The target is the AbrB/MazE/SpoVT family DNA-binding domain-containing protein from Candidatus Bathyarchaeota archaeon.

Target sequence: MVNTMDGMTMTINVAKSFLGKNVNLHLKDGSVIVNVRVDKIQKDPSKREIFLKCIPYGQDSFISLPLKRVSWAKMLDINLIQVLDRKSN

Starting minibinder sequence: SAVEVLRELAREDPNVRILLRRALRAVEAGRQYVELEEGDAVLRIRPYRPSSLPPSEAPFVLTVRNRRTGRTFIFNLASGEVLLELIRRALAGQ

The two are predicted to dock like this:
Amino acid sequence: MVNTMDGMTMTINVAKSFLGKNVNLHLKDGSVIVNVRVDKIQKDPSKREIFLKCIPYGQDSFISLPLKRVSWAKMLDINLIQVLDRKSN
Amino acid sequence: SAVEVLRELAREDPNVRILLRRALRAVEAGRQYVELEEGDAVLRIRPYRPSSLPPSEAPFVLTVRNRRTGRTFIFNLASGEVLLELIRRALAGQ
Repeated sequence: MVNTMDGMTMTINVAKSFLGKNVNLHLKDGSVIVNVRVDKIQKDPSKREIFLKCIPYGQDSFISLPLKRVSWAKMLDINLIQVLDRKSN
Repeated sequence: SAVEVLRELAREDPNVRILLRRALRAVEAGRQYVELEEGDAVLRIRPYRPSSLPPSEAPFVLTVRNRRTGRTFIFNLASGEVLLELIRRALAGQ
């Protein structure tokens, strides 16, 4: 039986590709956190667990999310964010 | 996209669609804090933080949670205008 249950479907290298990007985070339990910016990847001193530090859109503080909880991420549709965030001229 | 995520959630769970219709009316009436339940679905809307800005300009958080499974959808939204557009597009849902 091919075992694909390596419990973390998102690797640290994949997570690095999202640094500075606005994404939707799809968690292993089926939860979704929409519209966050991946700001940094933080390892604990023992390297036992890796955390994503994300800034929810419109907020000025981080949420900290264990990487092991994240299944996959999708780049946001930048047009919706930009259009709705911009003042009309 | 946020619209596609919410639209699919509303398609999967008719109770979510009911809550979105109720939430739309509340937000259109100017409410900034909304908490509604229907079946296992729980919907919550709040500003990110209290603000002197008009609601149309202040950041909001929309949360849709299934209380039976704990599955939670959190939408971080730039403004009340974005919130309204998101709900309207999700209810258009076709």

All structures and binding effects described here are computed predictions that only experiment could confirm.

## Design 1: F73Y

The predicted verdict on F73Y is greatly reduced binding relative to the starting design, the initial template. F73, in the binder's fourth strand, rests against target V32. With tyrosine there, the binder has no reliably modelled position on the target. The only addition is a hydroxyl, which suggests that a polar group is poorly accommodated in this nonpolar contact.

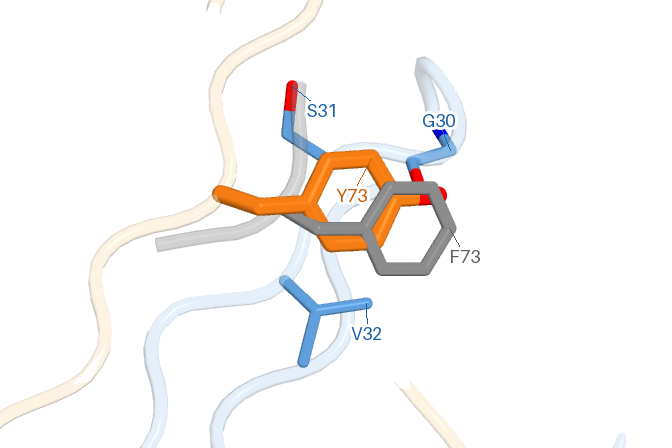
F73Y beside target G30, S31 and V32, with the old side chain gray, the new one orange and target residues blue. These views use one predicted model apiece and draw its polar contacts as dashes; the text follows the consensus of the predictions, so the two can differ.

## Design 2: Y48A

For Y48A, the computed verdict is a large gain. The tyrosine in this binder loop lies against target Q59, whereas alanine meets target G58. Binder R49 gains a hydrogen bond to the G58 backbone, and binder N76 gains packing against target N35. Removing the bulky ring probably lets the two loops settle together. This design becomes the template.

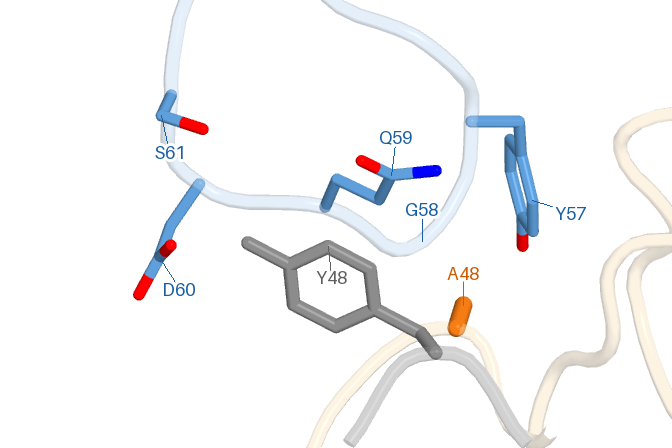
Y48A beside the target segment from Y57 to S61.

## Design 3: N76E+R89H

The binder with N76E+R89H is expected to bind far less avidly than the template. N76, in strand 4, hydrogen-bonds with target V34 and N35 and nestles against N35, P56 and Y57, while R89 in helix 3 only grazes target D85. The variant yields no dependable complex. A longer, charged glutamate may fit the asparagine's site badly, although the two mutations are not separated.

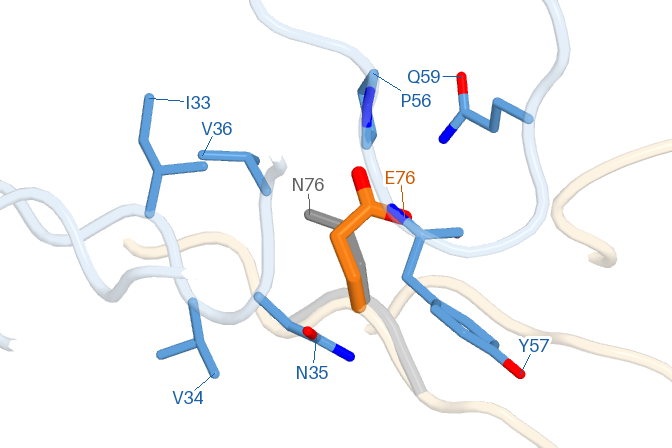
N76E laid onto the template's pose, near target V34, N35, P56 and Y57.

## Design 4: T72Y+L77Y

The modelled verdict on T72Y+L77Y is reduced binding. Both mutations lie in strand 4. Y72 keeps the backbone hydrogen bonds to target S31 and V32 and adds packing against S31 and I33. Y77 reaches target V34, where leucine only skimmed Y57. However, binder A48 and R49 lose their contacts with target G58, and binder N76 its packing against N35. The larger rings may make their contacts at the expense of the fit nearby.

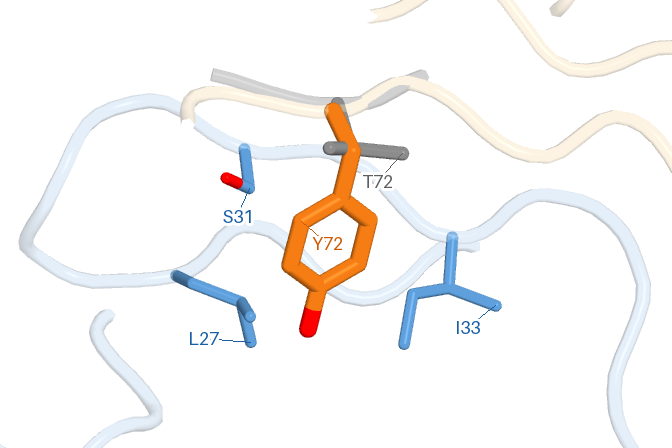
T72Y with target L27, S31 and I33.

## Design 5: N76L+V82F

For N76L+V82F, the predicted verdict is a large loss. In the template, binder N76 hydrogen-bonds to the backbone of target V34, and V82 in helix 3 touches target I81. No bound arrangement emerges with confidence for the variant. Leucine has no side-chain amide for hydrogen bonding, and phenylalanine may crowd a space suited to valine, so either could be responsible.

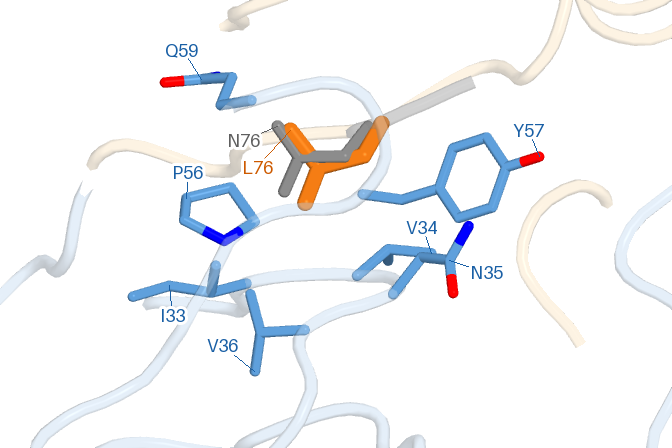
N76L superimposed on the template's pose, near target V34, N35, P56 and Y57.

## Design 6: I74L+L77D

The binder with I74L+L77D is predicted to bind much less avidly than the template. Binder I74 pairs its backbone with target V32 and V34 and leans on I33 between them, while binder L77 has only a glancing contact with target Y57. The variant cannot be placed reliably. Altered branching at 74 or a new charge at 77 could each disturb strand 4.

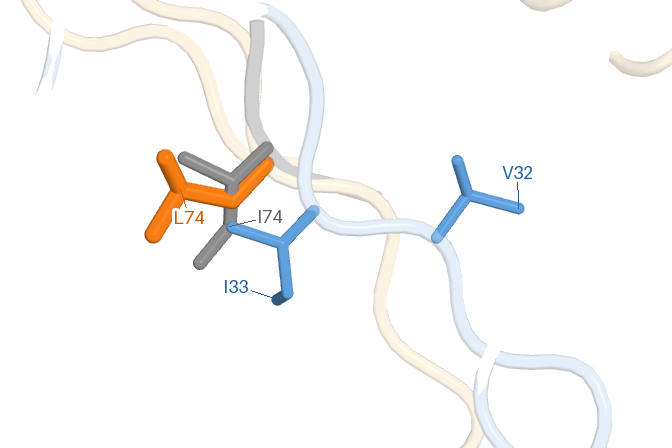
I74L with target V32 and I33.

## Design 7: R7Y+I74L

The computed verdict on R7Y+I74L is sharply reduced binding. Position 7, in binder helix 1, makes no lasting target contact with either side chain. L74 retains the backbone hydrogen bonds to target V32 and V34 but loses the packing against I33, and binder A48 parts from target G58. Both designs containing I74L fare badly, which suggests a need for isoleucine's strand-favoring, β-branched shape, though neither tests the mutation alone.

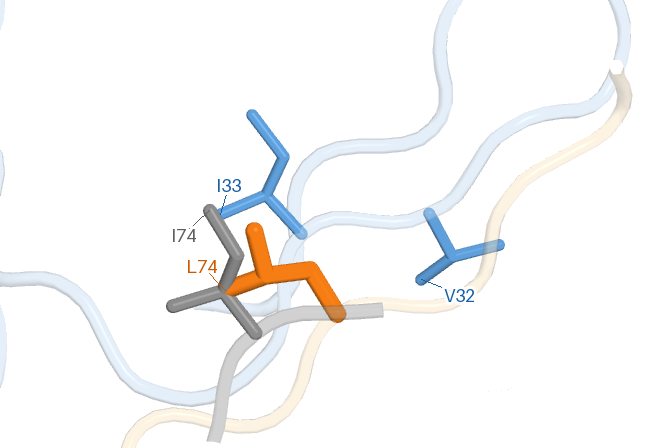
I74L in this design, next to target V32 and I33.

## Design 8: V5I+L9A

For V5I+L9A, the modelled verdict is a gain. Both positions lie in binder helix 1. I5 contacts target V32 as valine did, and position 9 has no persistent target contact before or after. Isoleucine's extra carbon may fill the space over V32 better, or alanine may ease the helix's packing, but the contacts do not settle which matters. Both mutations pass into the new template.

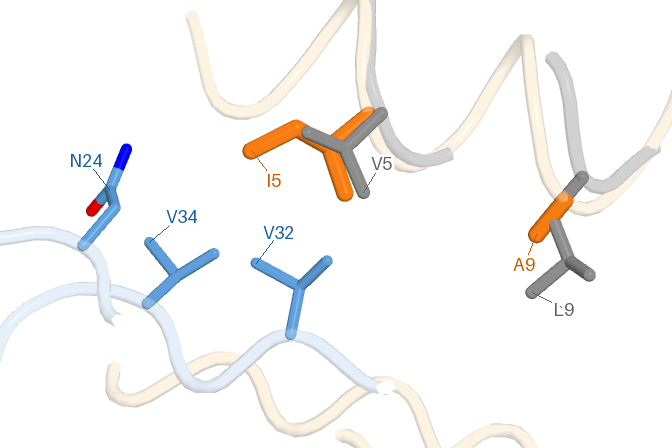
V5I+L9A with target N24, V32 and V34.

## Design 9: A78L

The binder with A78L is expected to bind about as avidly as the template. This binder loop residue rests on target Y57 as either alanine or leucine, and binder P59 now also meets Y57. There appears to be room for a larger nonpolar group but little reward for it, and the template keeps alanine.

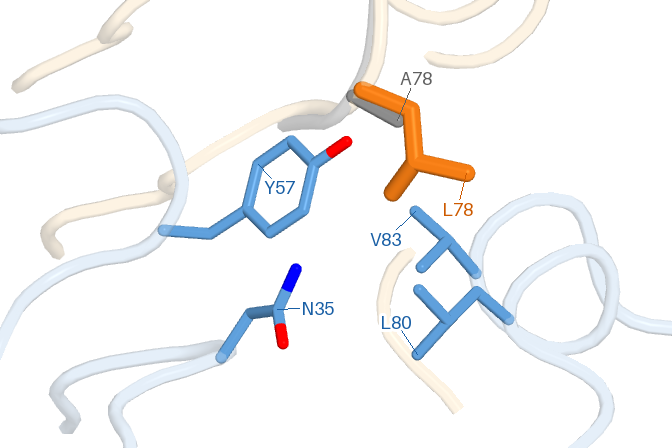
A78L with target N35, Y57, L80 and V83.

## Design 10: A2Y+R89K

The predicted verdict on A2Y+R89K is essentially unchanged binding. In binder helix 1, A2 only brushes target V34 and V83, whereas tyrosine sits against V34. In helix 3, R89 hydrogen-bonds to the backbone of target V83 and L84, whereas lysine makes only faint contact with L84, D85 and R86. Added packing may offset lost hydrogen bonds, or neither may matter much. The template stands.

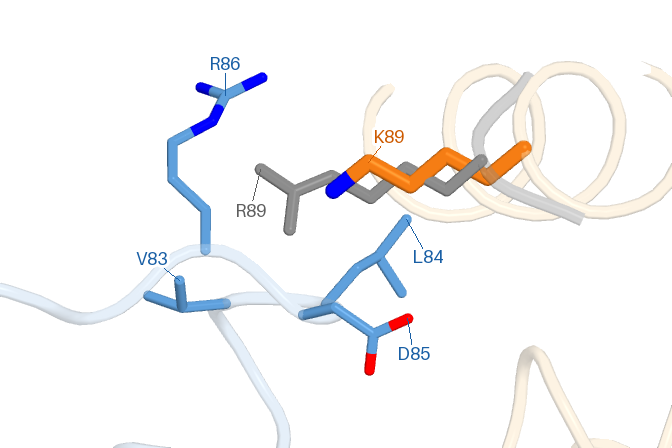
R89K beside target V83, L84, D85 and R86.

## Design 11: S1T+L86I

For S1T+L86I, the computed verdict is neutral. The binder's first residue has no regular target partner as serine or threonine. In helix 3, I86 gives up leucine's marginal contact with target L84, and binder V82 also loses its packing there. These contacts seem to contribute little, and neither mutation is kept.

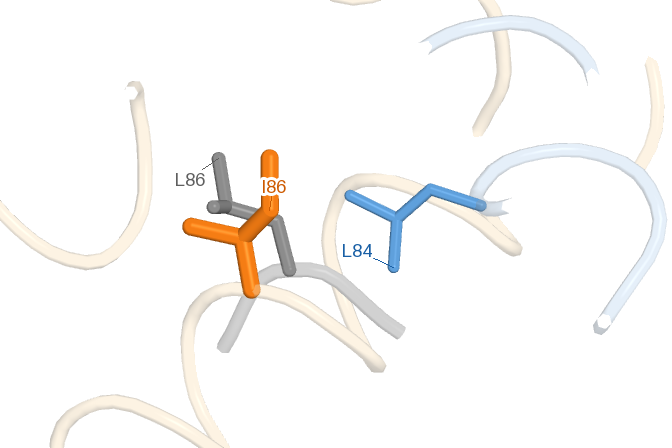
L86I with target L84.

## Design 12: E12L

The binder with E12L is predicted to bind roughly as avidly as the template. Neither side chain at this helix 1 position engages the target consistently. Binder R71 loses its hydrogen bond to the backbone of target G30 without evident cost, suggesting that this bond is dispensable. The template retains glutamate.

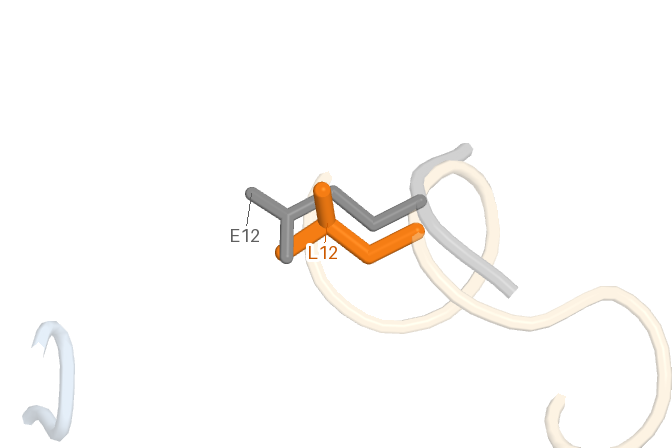
E12L, with no target residue close enough to draw.

## Design 13: L77Y

The modelled verdict on L77Y alone is reduced binding. Binder L77 is only just in contact with target Y57, whereas tyrosine presses against target V34 and L84. The added contacts do not explain the loss, though a bulky ring with a polar tip may sit awkwardly between these nonpolar residues. The result suggests that L77Y also contributes to the loss in design 4.

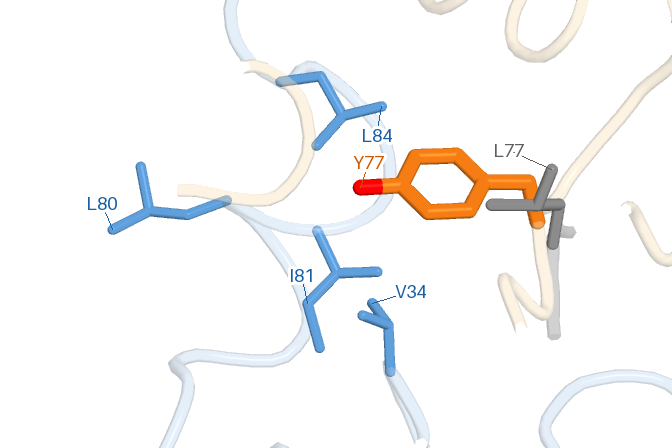
L77Y with target V34, L80, I81 and L84.

## Design 14: A48S+E85A

For A48S+E85A, the predicted verdict is neutral. Serine preserves the binder loop's contact with target G58, and alanine at 85 in helix 3 still touches target L84. Smallness appears to matter more than polarity at 48, and the carboxylate at 85 seems unnecessary. The template is unchanged.

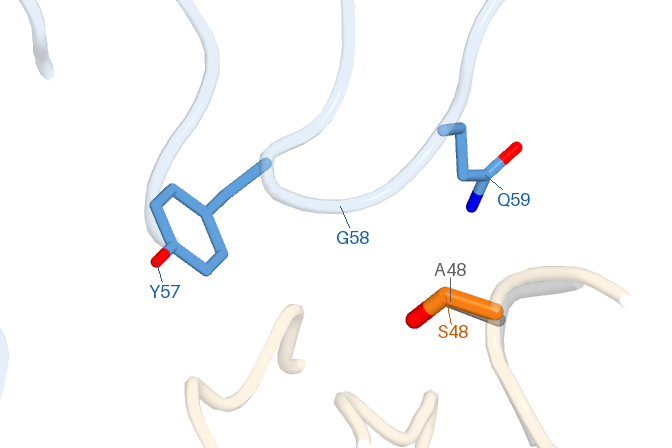
A48S beside target Y57, G58 and Q59.

## Design 15: A10I+E28R

The binder with A10I+E28R is expected to bind about as avidly as the template. These positions, in binder helices 1 and 2, have no stable contact with the target before or after mutation. Binder I5 picks up a contact with target V34, but this brings no clear benefit, and the pair is not carried forward.

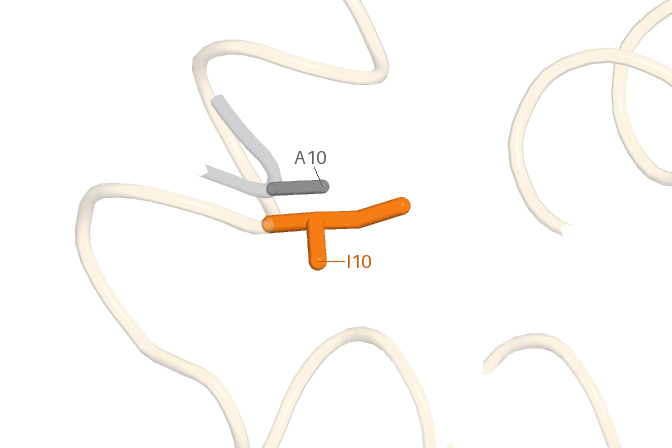
A10I, with no target residue near enough to show.

## Design 16: A2L+N76K

The computed verdict on A2L+N76K is greatly reduced binding. Binder A2 lies at the fringe of target V34 and V83, while N76 is closely engaged with target V34, N35, P56 and Y57. The variant has no trustworthy bound model. Glutamate, leucine and lysine at 76 all accompany this result, pointing to a need for asparagine's short, neutral amide, although each comes with a second mutation.

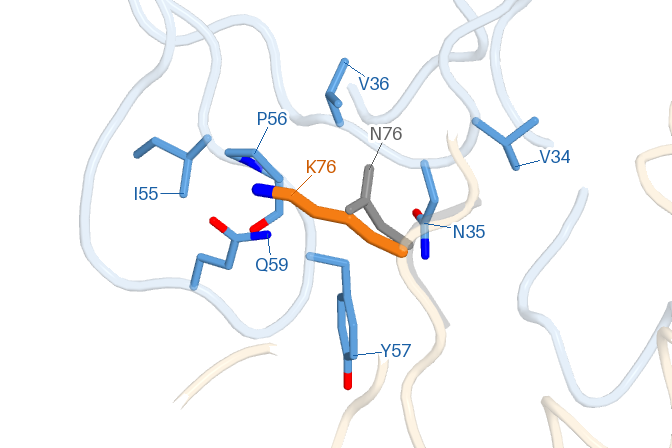
N76K laid onto the template's pose, near target V34, N35, P56 and Y57.

## Design 17: S1Y+V61T

For S1Y+V61T, the modelled verdict is a large loss. Binder Y1 reaches target K74, where serine had no steady partner, and position 61 in strand 3 stays in slight contact with target Q59. These contacts do not account for the loss. Threonine's hydroxyl might unsettle the binder's own packing, but its effect is not isolated.

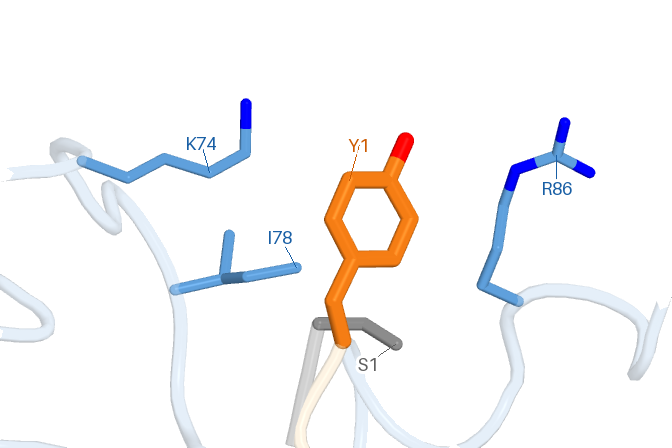
S1Y with target K74, I78 and R86.

## The preferred design

The best of the series is design 8, which carries V5I+L9A+Y48A. It is predicted to bind far better than the starting design, through a confidently modelled interface.

Final sequence: SAVEILREAAREDPNVRILLRRALRAVEAGRQYVELEEGDAVLRIRPARPSSLPPSEAPFVLTVRNRRTGRTFIFNLASGEVLLELIRRALAGQ

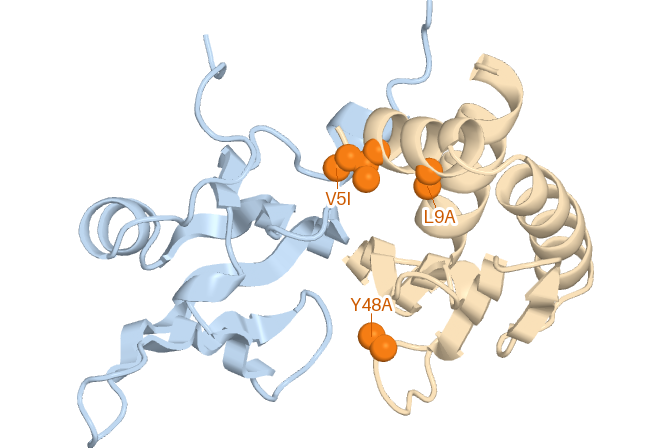
The whole final complex, with the target pale blue, the binder pale orange and the side chains of V5I+L9A+Y48A as orange spheres.

## What the target wants

The predictions favor a binder strand that pairs with the backbone of target V32 and V34 through positions 72, 74 and 76. Along it, they favor nonpolar F73, I74 and F75 against target V32, I33 and V34, followed by N76, which hydrogen-bonds to V34 while fitting against N35, P56 and Y57.

Beside this strand, they favor a small residue, alanine or serine, at binder position 48 opposite target G58. In helix 1, I5 over target V32 is preferred in combination with A9. The helix 3 contacts with target V83 and L84 appear more forgiving, as does binder position 78.

The clearest thing to avoid is tyrosine at binder positions 48, 73 or 77. On the evidence of paired mutations, replacing N76 or introducing I74L is also risky, and L77D and V61T are suspect. In these models, added bulk seldom helps, and a close fit around the paired strand counts for more than extra contacts.